The starting design is a 116-residue nanobody that sits against a polymerase beta nucleotidyltransferase domain-containing protein from the Patescibacteria group, using all three CDR loops and part of its framework. Every structure and binding effect described here is computed, not measured.

Target sequence: MKTNPLSKYQDKISELAQKHHISYLALFGSHARGEAKQDSDIDLLVDFKRTPDLIELYDAEQDYARLLKKDLDFVTVGGLNKYIKPYILPDLITLYGTRPTSIS

Starting nanobody: EVQLVESGGGQVETGGSLRLSCQASGSTLRIYLSAWFRQRPGKEREFVATIMSASGYTTYGSSVKGRFTISRDNAKSTVYLQMNSLKPEDTAVYYCYANQRFPESWGQGTQVTVSS

Folding the sequences together gives this model.
């Protein structure tokens, strides 16, 4: 079982997910693989209950960046190229919500 | 939409090296992920390598892992592909790719030809 490296932020993560109508949030990349260095930035995969506009997406990203005090790769499920998915999906750690069927 | 311009392609002998560059311009929207794809003769476009723009996390297609290295210079808005130990099978048009979440953008491609 993979350890959630962001567990100390879980209440705030959930609060922001509800605020921004997020249906799924997951960690990937070096943090999900346990390979992150002390100053590593964070890779997040996100899905929303409804497709956000650009302002809504930016606002969500900025709220999480402020919480985590890191730059983020804040990428959407719908925007992720189908040929890249197989290299990200095996390592996902769920932070909030239910993994969508489009990437199950 | 971001404009992507590849350079560095050309002809090289088996065992040789090339370095591809991809310069991004023309958009204020952030790039979250960059990648290289290629299309070999008679084949569909295939994944080569990706790099996350903030974390620098990289992944590689199995046929190139250990021989190719993707890297970035965010100050220059440039992504690189260092291709070592080239084989005839690496002959392809190489495409730069950028993901800005909503729009994805592709370069026009640069030809790499590896001779026997």
């Amino acid at each position: 079982m993979k350890t959630n490296p962001l567990s100390k932020y879980q209440d705030k993560i959930s609060e922001l997910a509800q605020k921004h109508h997020i249906s799924y949030l997951a960690l990937f990349g070096s943090h999900a693989r346990g390979e992150a260095k002390q100053d590593s930035d964070i890779d997040l995969l996100v899905d929303f209950k409804r497709t956000p506009d650009l302002i809504e997406l930016y606002d969500a990203e900025q709220d999480y960046a402020r919480l985590l005090k890191k730059d983020l790769d804040f990428v959407t499920v719908g925007g992720l190229n189908k040929y890249i998915k197989p290299y990200i999906l095996p390592d996902l750690i769920t932070l909030y919500g239910t993994r969508p069927t489009s990437i199950s | 939409e971001v404009q992507l311009v590849e350079s560095g392609g050309g002809q090289v002998e088996t065992g040789g090296s090339l370095r591809l560059s991809c310069q991004a311009s023309g958009s204020t929207l952030r790039i979250y992920l960059s990648a290289w794809f290629r299309q070999r003769p008679g084949k569909e476009r295939e994944f080569v390598a990706t790099i996350m723009s903030a974390s620098g996390y990289t992944t590689y297609g199995s046929s190139v892992k250990g021989r190719f290295t993707i890297s970035r210079d965010n100050a220059k808005s440039t992504v690189y592909l260092q291709m070592n130990s080239l084989k005839p099978e690496d002959t392809a048009v190489y495409y730069c790719y950028a993901n800005q979440r909503f729009p994805e953008s592709w370069g026009q491609g640069t030809q790499v030809t590896v001779s026997s």

Numbering runs sequentially along each chain and follows no antibody scheme. In the binder's CDR2, S53, A54 and S55 hydrogen bond to target D73, while M52 lies against target F28, D43 and D73. Binder R30 forms salt bridges with target E61 and D73, and binder R101 also pairs with E61. Framework residues F37 and F47 cover the target's Y83, I84 and Y87.

Would T to I at position 59 be a gain or a loss for binding? A predicted gain. In CDR2, T59 rests against target Y87, and isoleucine keeps that contact while also reaching target I88. Trading a hydroxyl for more hydrocarbon probably suits these hydrophobic neighbours. This candidate becomes the baseline, the design on which further mutations are made.

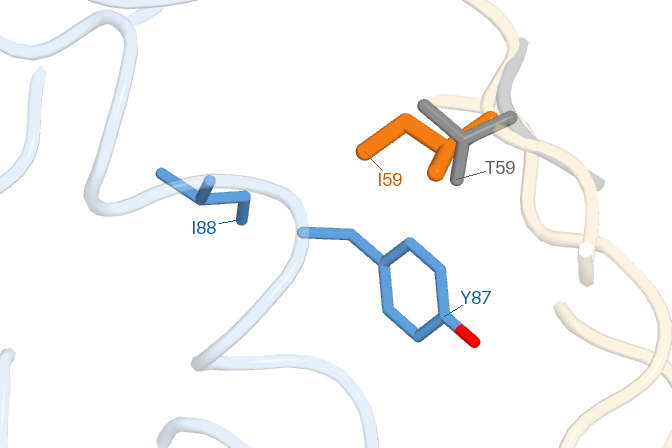
T to I at position 59, with the old side chain gray, the new one orange, and target Y87 and I88 blue. Dashes in these pictures mark polar contacts in a single prediction; the text counts only contacts that most of the models share.

Is R to K at position 101 bad news for binding? Yes, the prediction is worse, and the baseline stays. In CDR3, R101 pairs with target E61, hydrogen bonds to the backbone of target F74 and touches target L57. Lysine keeps both polar interactions but leans on F74 in place of L57. Positive charge alone seems insufficient, and arginine's longer reach may matter.

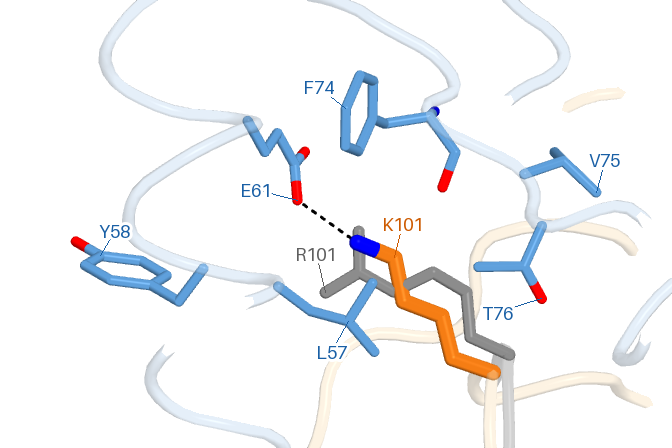
R to K at position 101, with target L57, E61 and F74.

Would M to F at position 52 hurt how this binder sticks? No, likely no real effect. This CDR2 side chain still meets target F28 and D73, and exchanges D43 for I88. Elsewhere, binder L33, Y57 and I59 lose touch with target I84, S30 and I88, respectively. The gains and losses may cancel, and the baseline keeps methionine.

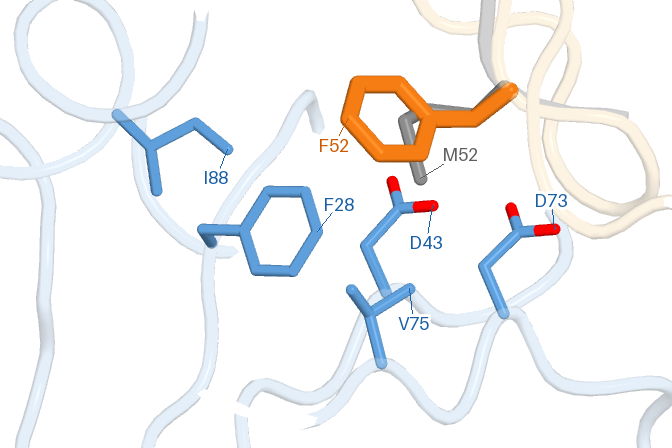
M to F at position 52, with target F28, D43, D73 and I88.

Does S to Y at position 55 make the nanobody bind better? No, it is predicted to bind far worse. The small S55 of CDR2 sits beside target D41 and hydrogen bonds to target D43 and D73. With tyrosine, the binder cannot be placed reliably, so there are no new contacts to inspect. The ring may be too big for this acidic niche, and serine stays.

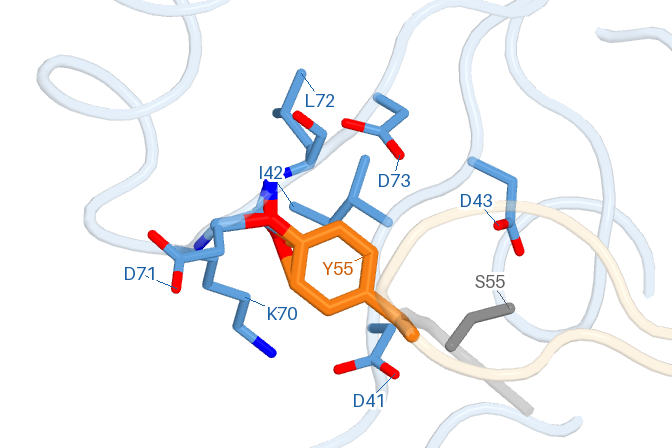
S to Y at position 55, with target D41, D43 and D73.

Does M to W at position 52 favour binding or disfavour it? It disfavours it in the model and is set aside. Tryptophan keeps target F28 and D73, gives up D43 and reaches V75 and L80. Meanwhile binder L33, S55 and Y57 part from target I84, D41 and S30, respectively, suggesting that the bulky ring gains its contacts at its neighbours' expense.

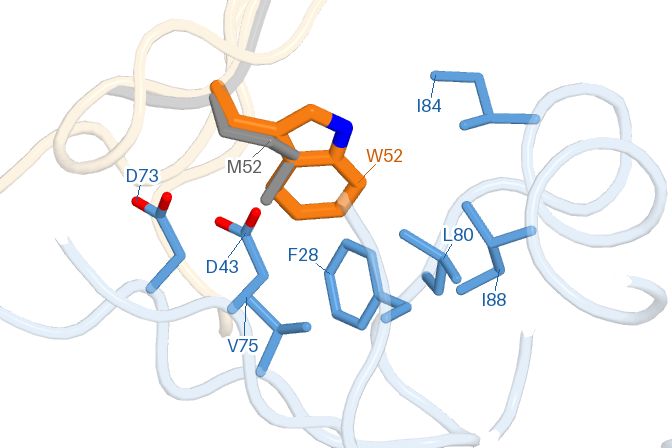
M to W at position 52, with target F28, D73, V75 and L80.

What is the call on S to N at position 55: keep, cut, or indifferent? Cut, since predicted binding worsens sharply. Serine's hydrogen bonds to target D43 and D73 give way to a complex with no trustworthy arrangement. Asparagine can donate hydrogen bonds too, so the position probably depends on serine's small size and exact geometry.

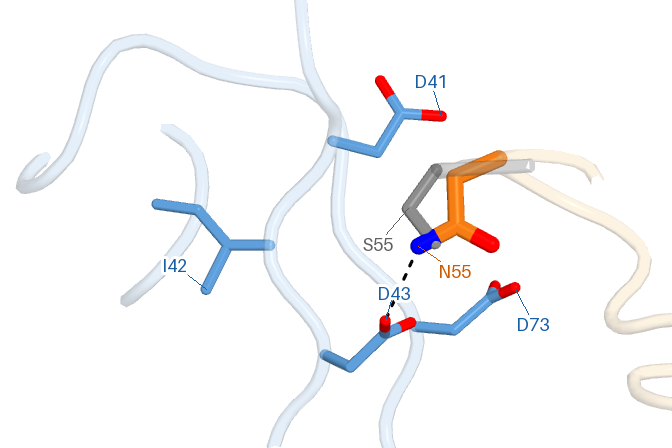
S to N at position 55, with target D41, D43 and D73.

Would L to G at position 33 be a gain or a loss? A large predicted loss, so leucine stays. In CDR1, L33 leans on target I84, whereas the glycine candidate has no dependable placement on the target. Glycine removes a hydrophobic side chain and loosens the backbone, and either could be responsible.

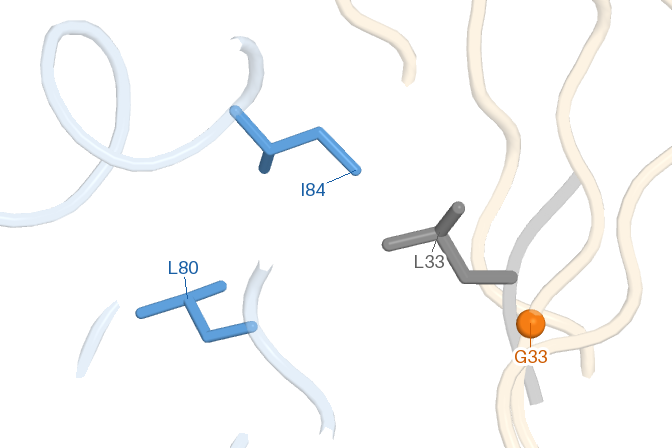
L to G at position 33, with target L80 and I84.

Is R to I at position 101 bad news for the binder? Yes, computed binding falls, and arginine is retained. Isoleucine finds hydrophobic company in target L54 and L57 but cannot supply the salt bridge to E61 or the hydrogen bond to F74. Binder R30 also loses its links to target L72 and D73. Taken with lysine, this suggests that the site rewards arginine's combination of polar and nonpolar contacts.

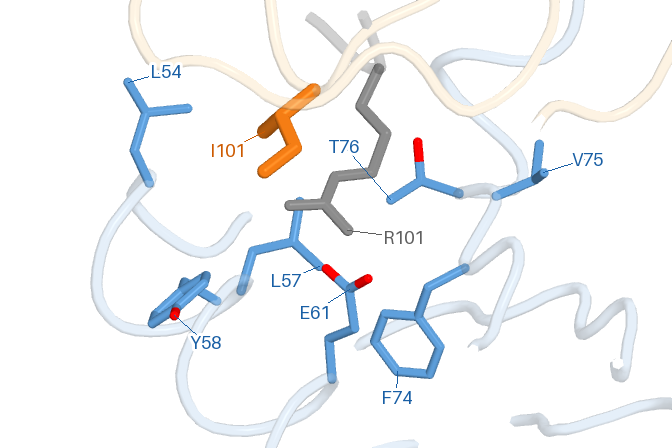
R to I at position 101, with target L54, L57, E61 and F74.

Would M to H at position 52 hurt the binder's hold? Yes, it is predicted to hurt badly, and the candidate is dropped. No reliable complex emerges to compare with methionine's fit against target F28, D43 and D73. A polar ring may sit poorly beside F28, though there are no contacts to confirm this.

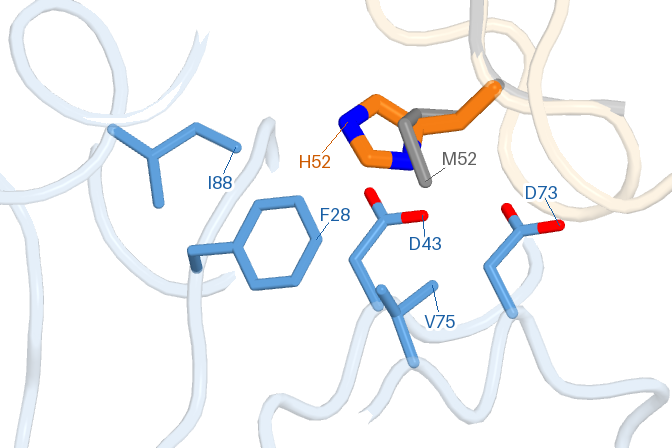
M to H at position 52, laid onto the baseline's pose, with target F28, D43 and D73.

Does Y to F at position 57 improve binding? No, modelled binding stays about the same. Either ring lets this CDR2 residue lie against target G29, S30 and R33, so the hydroxyl appears to add little. The baseline keeps tyrosine.

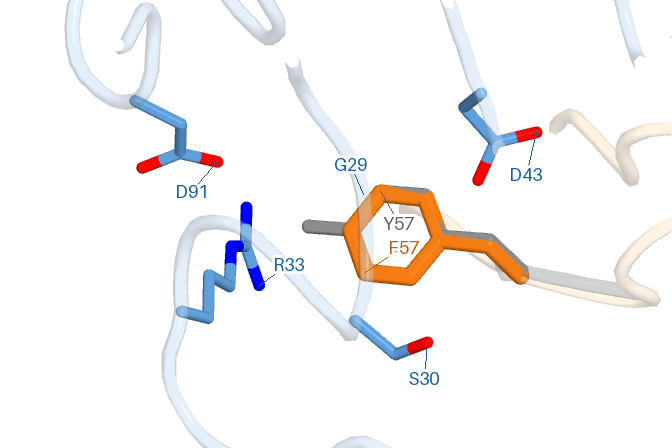
Y to F at position 57, with target G29, S30 and R33.

Does M to I at position 52 favour binding or disfavour it? It strongly disfavours predicted binding and is discarded. Isoleucine touches target F28 but misses D43 and D73. Binder R30 and Y32 also lose their polar links to target E61, and R30 its hydrogen bond to target L72. A short side chain branched near the backbone probably cannot follow methionine's path.

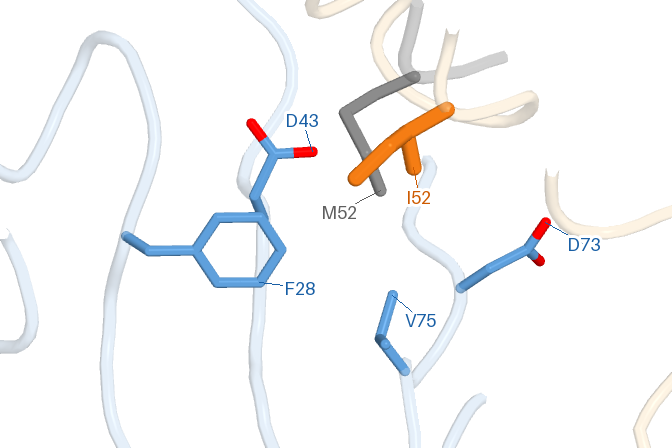
M to I at position 52, with target F28, D43 and D73.

Keep, cut, or indifferent on E to P at position 104? Cut, as computed binding is far worse. In CDR3, E104 only grazes target N81, and proline makes no lasting contact. Binder Y97 gains a hydrogen bond to N81, but binder R30 loses its salt bridge to target D73 and binder R101 its hydrogen bond to target F74. Proline's rigidity may reshape the loop.

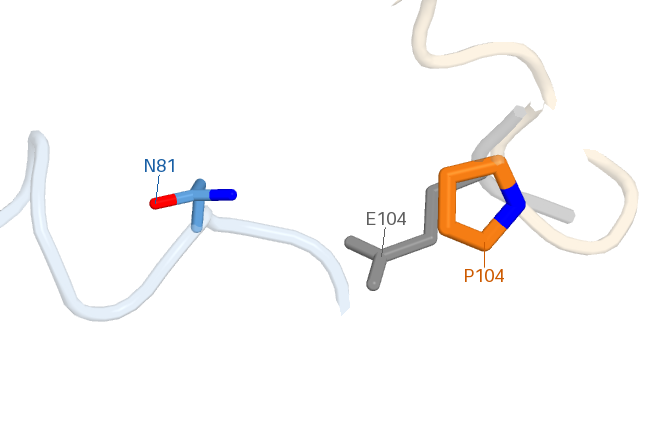
E to P at position 104, with target N81.

Would E to K at position 104 be a gain or a loss? A large loss in the model, so glutamate stays. Lysine brushes target G78 and G79 in place of N81, and the same binder R30 and R101 links vanish as with proline. Such faint direct contacts do not explain the result. Since both replacements fare badly, glutamate itself may help organise the binder's loops.

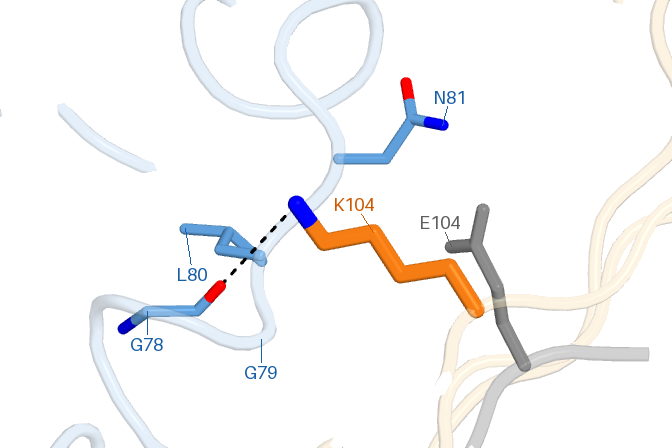
E to K at position 104, with target G78, G79 and N81.

Is Y to L at position 57 bad news for binding? Yes, the prediction is far worse, and tyrosine remains. Leucine keeps target G29 and picks up F28 but leaves S30 and R33, while binder S53 loses its backbone hydrogen bond to target D73. Because phenylalanine is tolerated, the flat aromatic ring is probably what counts.

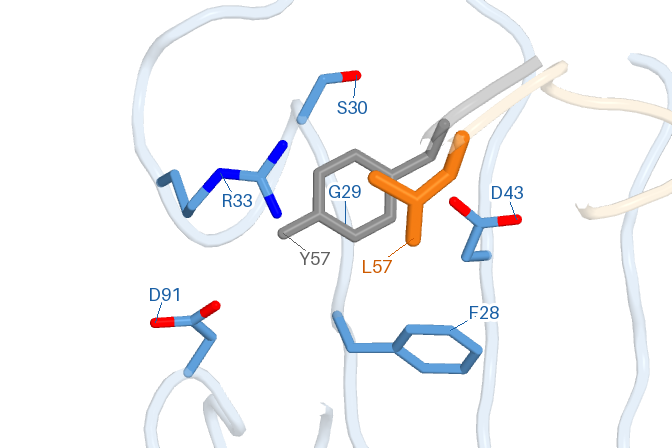
Y to L at position 57, with target F28, G29, S30 and R33.

Would M to L at position 52 hurt how the nanobody sticks? Yes, it is expected to hurt a great deal and is not kept. Leucine holds on to target F28 and D43 but, like isoleucine, misses D73. Branching may fit poorly here, although this modest change in contacts hardly explains so large a drop.

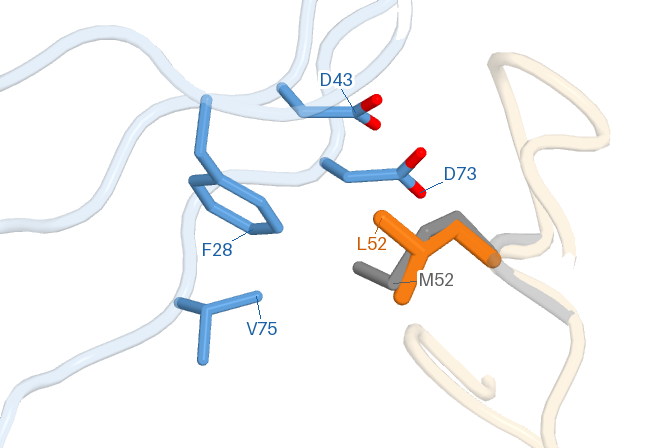
M to L at position 52, with target F28, D43 and D73.

Does A to G at position 35 make binding better? No, predicted binding is much worse, so alanine stays. This CDR1 residue only skims target I84, and glycine has no consistent contact. Binder F37 comes away from I84 and binder Y97 from target N81, and the salt bridge from binder R30 to target D73 disappears. The methyl group may support the binding surface from within.

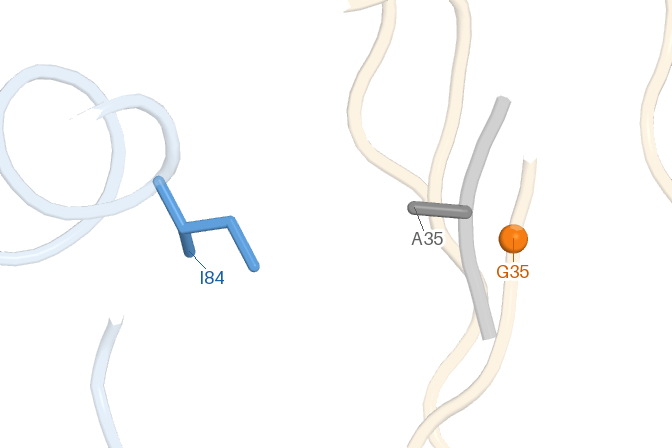
A to G at position 35, with target I84.

Does N to W at position 99 favour binding or disfavour it? It favours it, by prediction. In CDR3, N99 hydrogen bonds to the backbone of target G79. Tryptophan preserves that bond and spreads over target V75, G79 and L80, plausibly because it combines a hydrogen bond donor with a broad hydrophobic face. Although binder Y32 loses contact with target D73 and binder I59 with target I88, this candidate becomes the baseline, carrying I59 and W99.

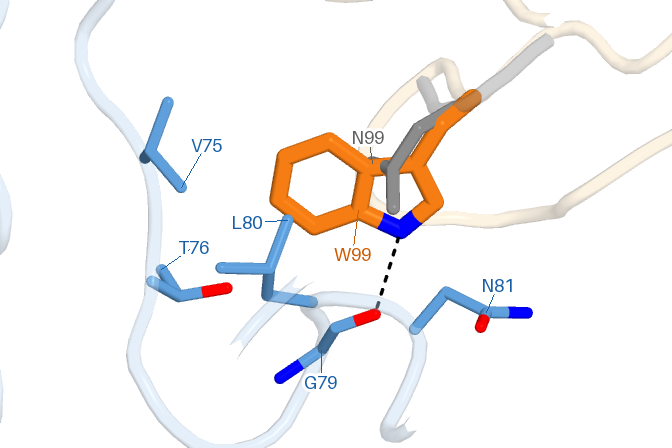
N to W at position 99, with target V75, G79 and L80.

On this baseline, what is the call on M to F at position 52: keep, cut, or indifferent? Keep, because modelled binding improves. Phenylalanine retains target F28 and D73 and this time exchanges D43 for V75, which binder W99 also touches. The same mutation is neutral alongside N99, so its benefit appears to depend on W99, perhaps because the rings share a hydrophobic patch. F52 joins the baseline.

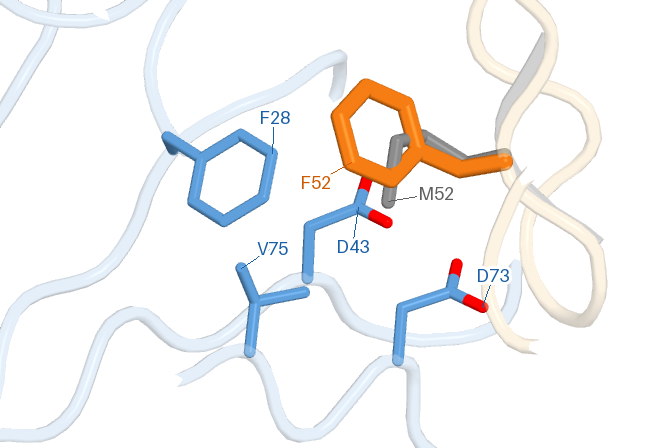
M to F at position 52, with target F28, D43, D73 and V75.

Would A to P at position 54 be a gain or a loss? A large predicted loss, so alanine stays. Both residues let CDR2 nestle against target D71, L72 and D73, but proline has no backbone NH to donate. The hydrogen bond from this position to D73 disappears, as does the one from neighbouring binder S53, which probably explains the drop.

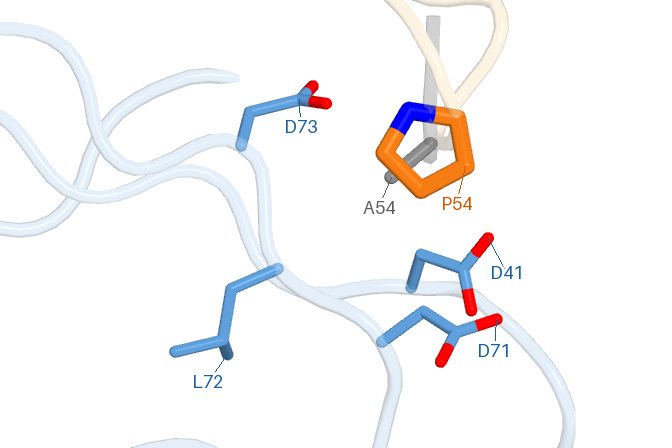
A to P at position 54, with target D71, L72 and D73.

The best design overall combines T to I at position 59, N to W at position 99 and M to F at position 52. It is predicted to bind far better than the start, and its interface is modelled with confidence.

Final nanobody: EVQLVESGGGQVETGGSLRLSCQASGSTLRIYLSAWFRQRPGKEREFVATIFSASGYTIYGSSVKGRFTISRDNAKSTVYLQMNSLKPEDTAVYYCYAWQRFPESWGQGTQVTVSS

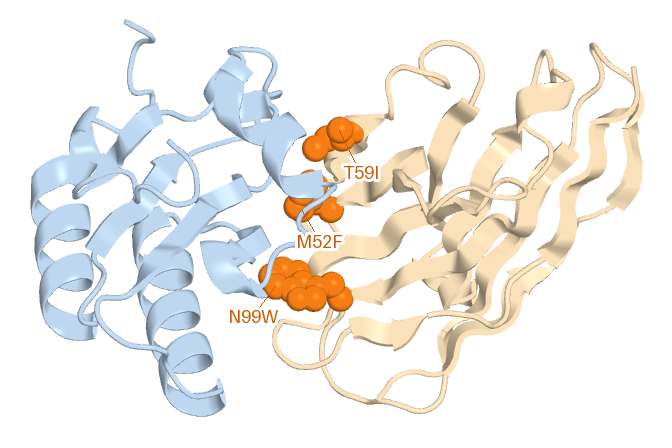
The whole final complex, with the target pale blue, the binder pale orange and the mutated side chains at positions 52, 59 and 99 as orange spheres.

For this target, the predictions favour a binder that meets the acidic residues with precise polar contacts. That means backbone hydrogen bonds from binder positions 53 to 55 to target D73, a small serine at 55 that also reaches target D43, and arginine at 101 spanning target L57, E61 and F74. Binder R30 and Y32 also engage E61, and framework F37 and F47 cover the patch around target I84, though no mutation tests them.

Around that core, the predictions favour well-fitted hydrophobic side chains: isoleucine at 59 by target Y87, an aromatic ring at 57 by target G29 and R33, tryptophan at 99 over target V75 and L80, and, with that tryptophan present, phenylalanine at 52 against target F28 and V75. They argue against leucine, isoleucine, histidine or tryptophan at 52, proline at 54, larger residues at 55, leucine at 57, and lysine or isoleucine at 101. Even light contact does not make a position free to change, so glycine at 33 or 35 and proline or lysine at 104 are also best avoided.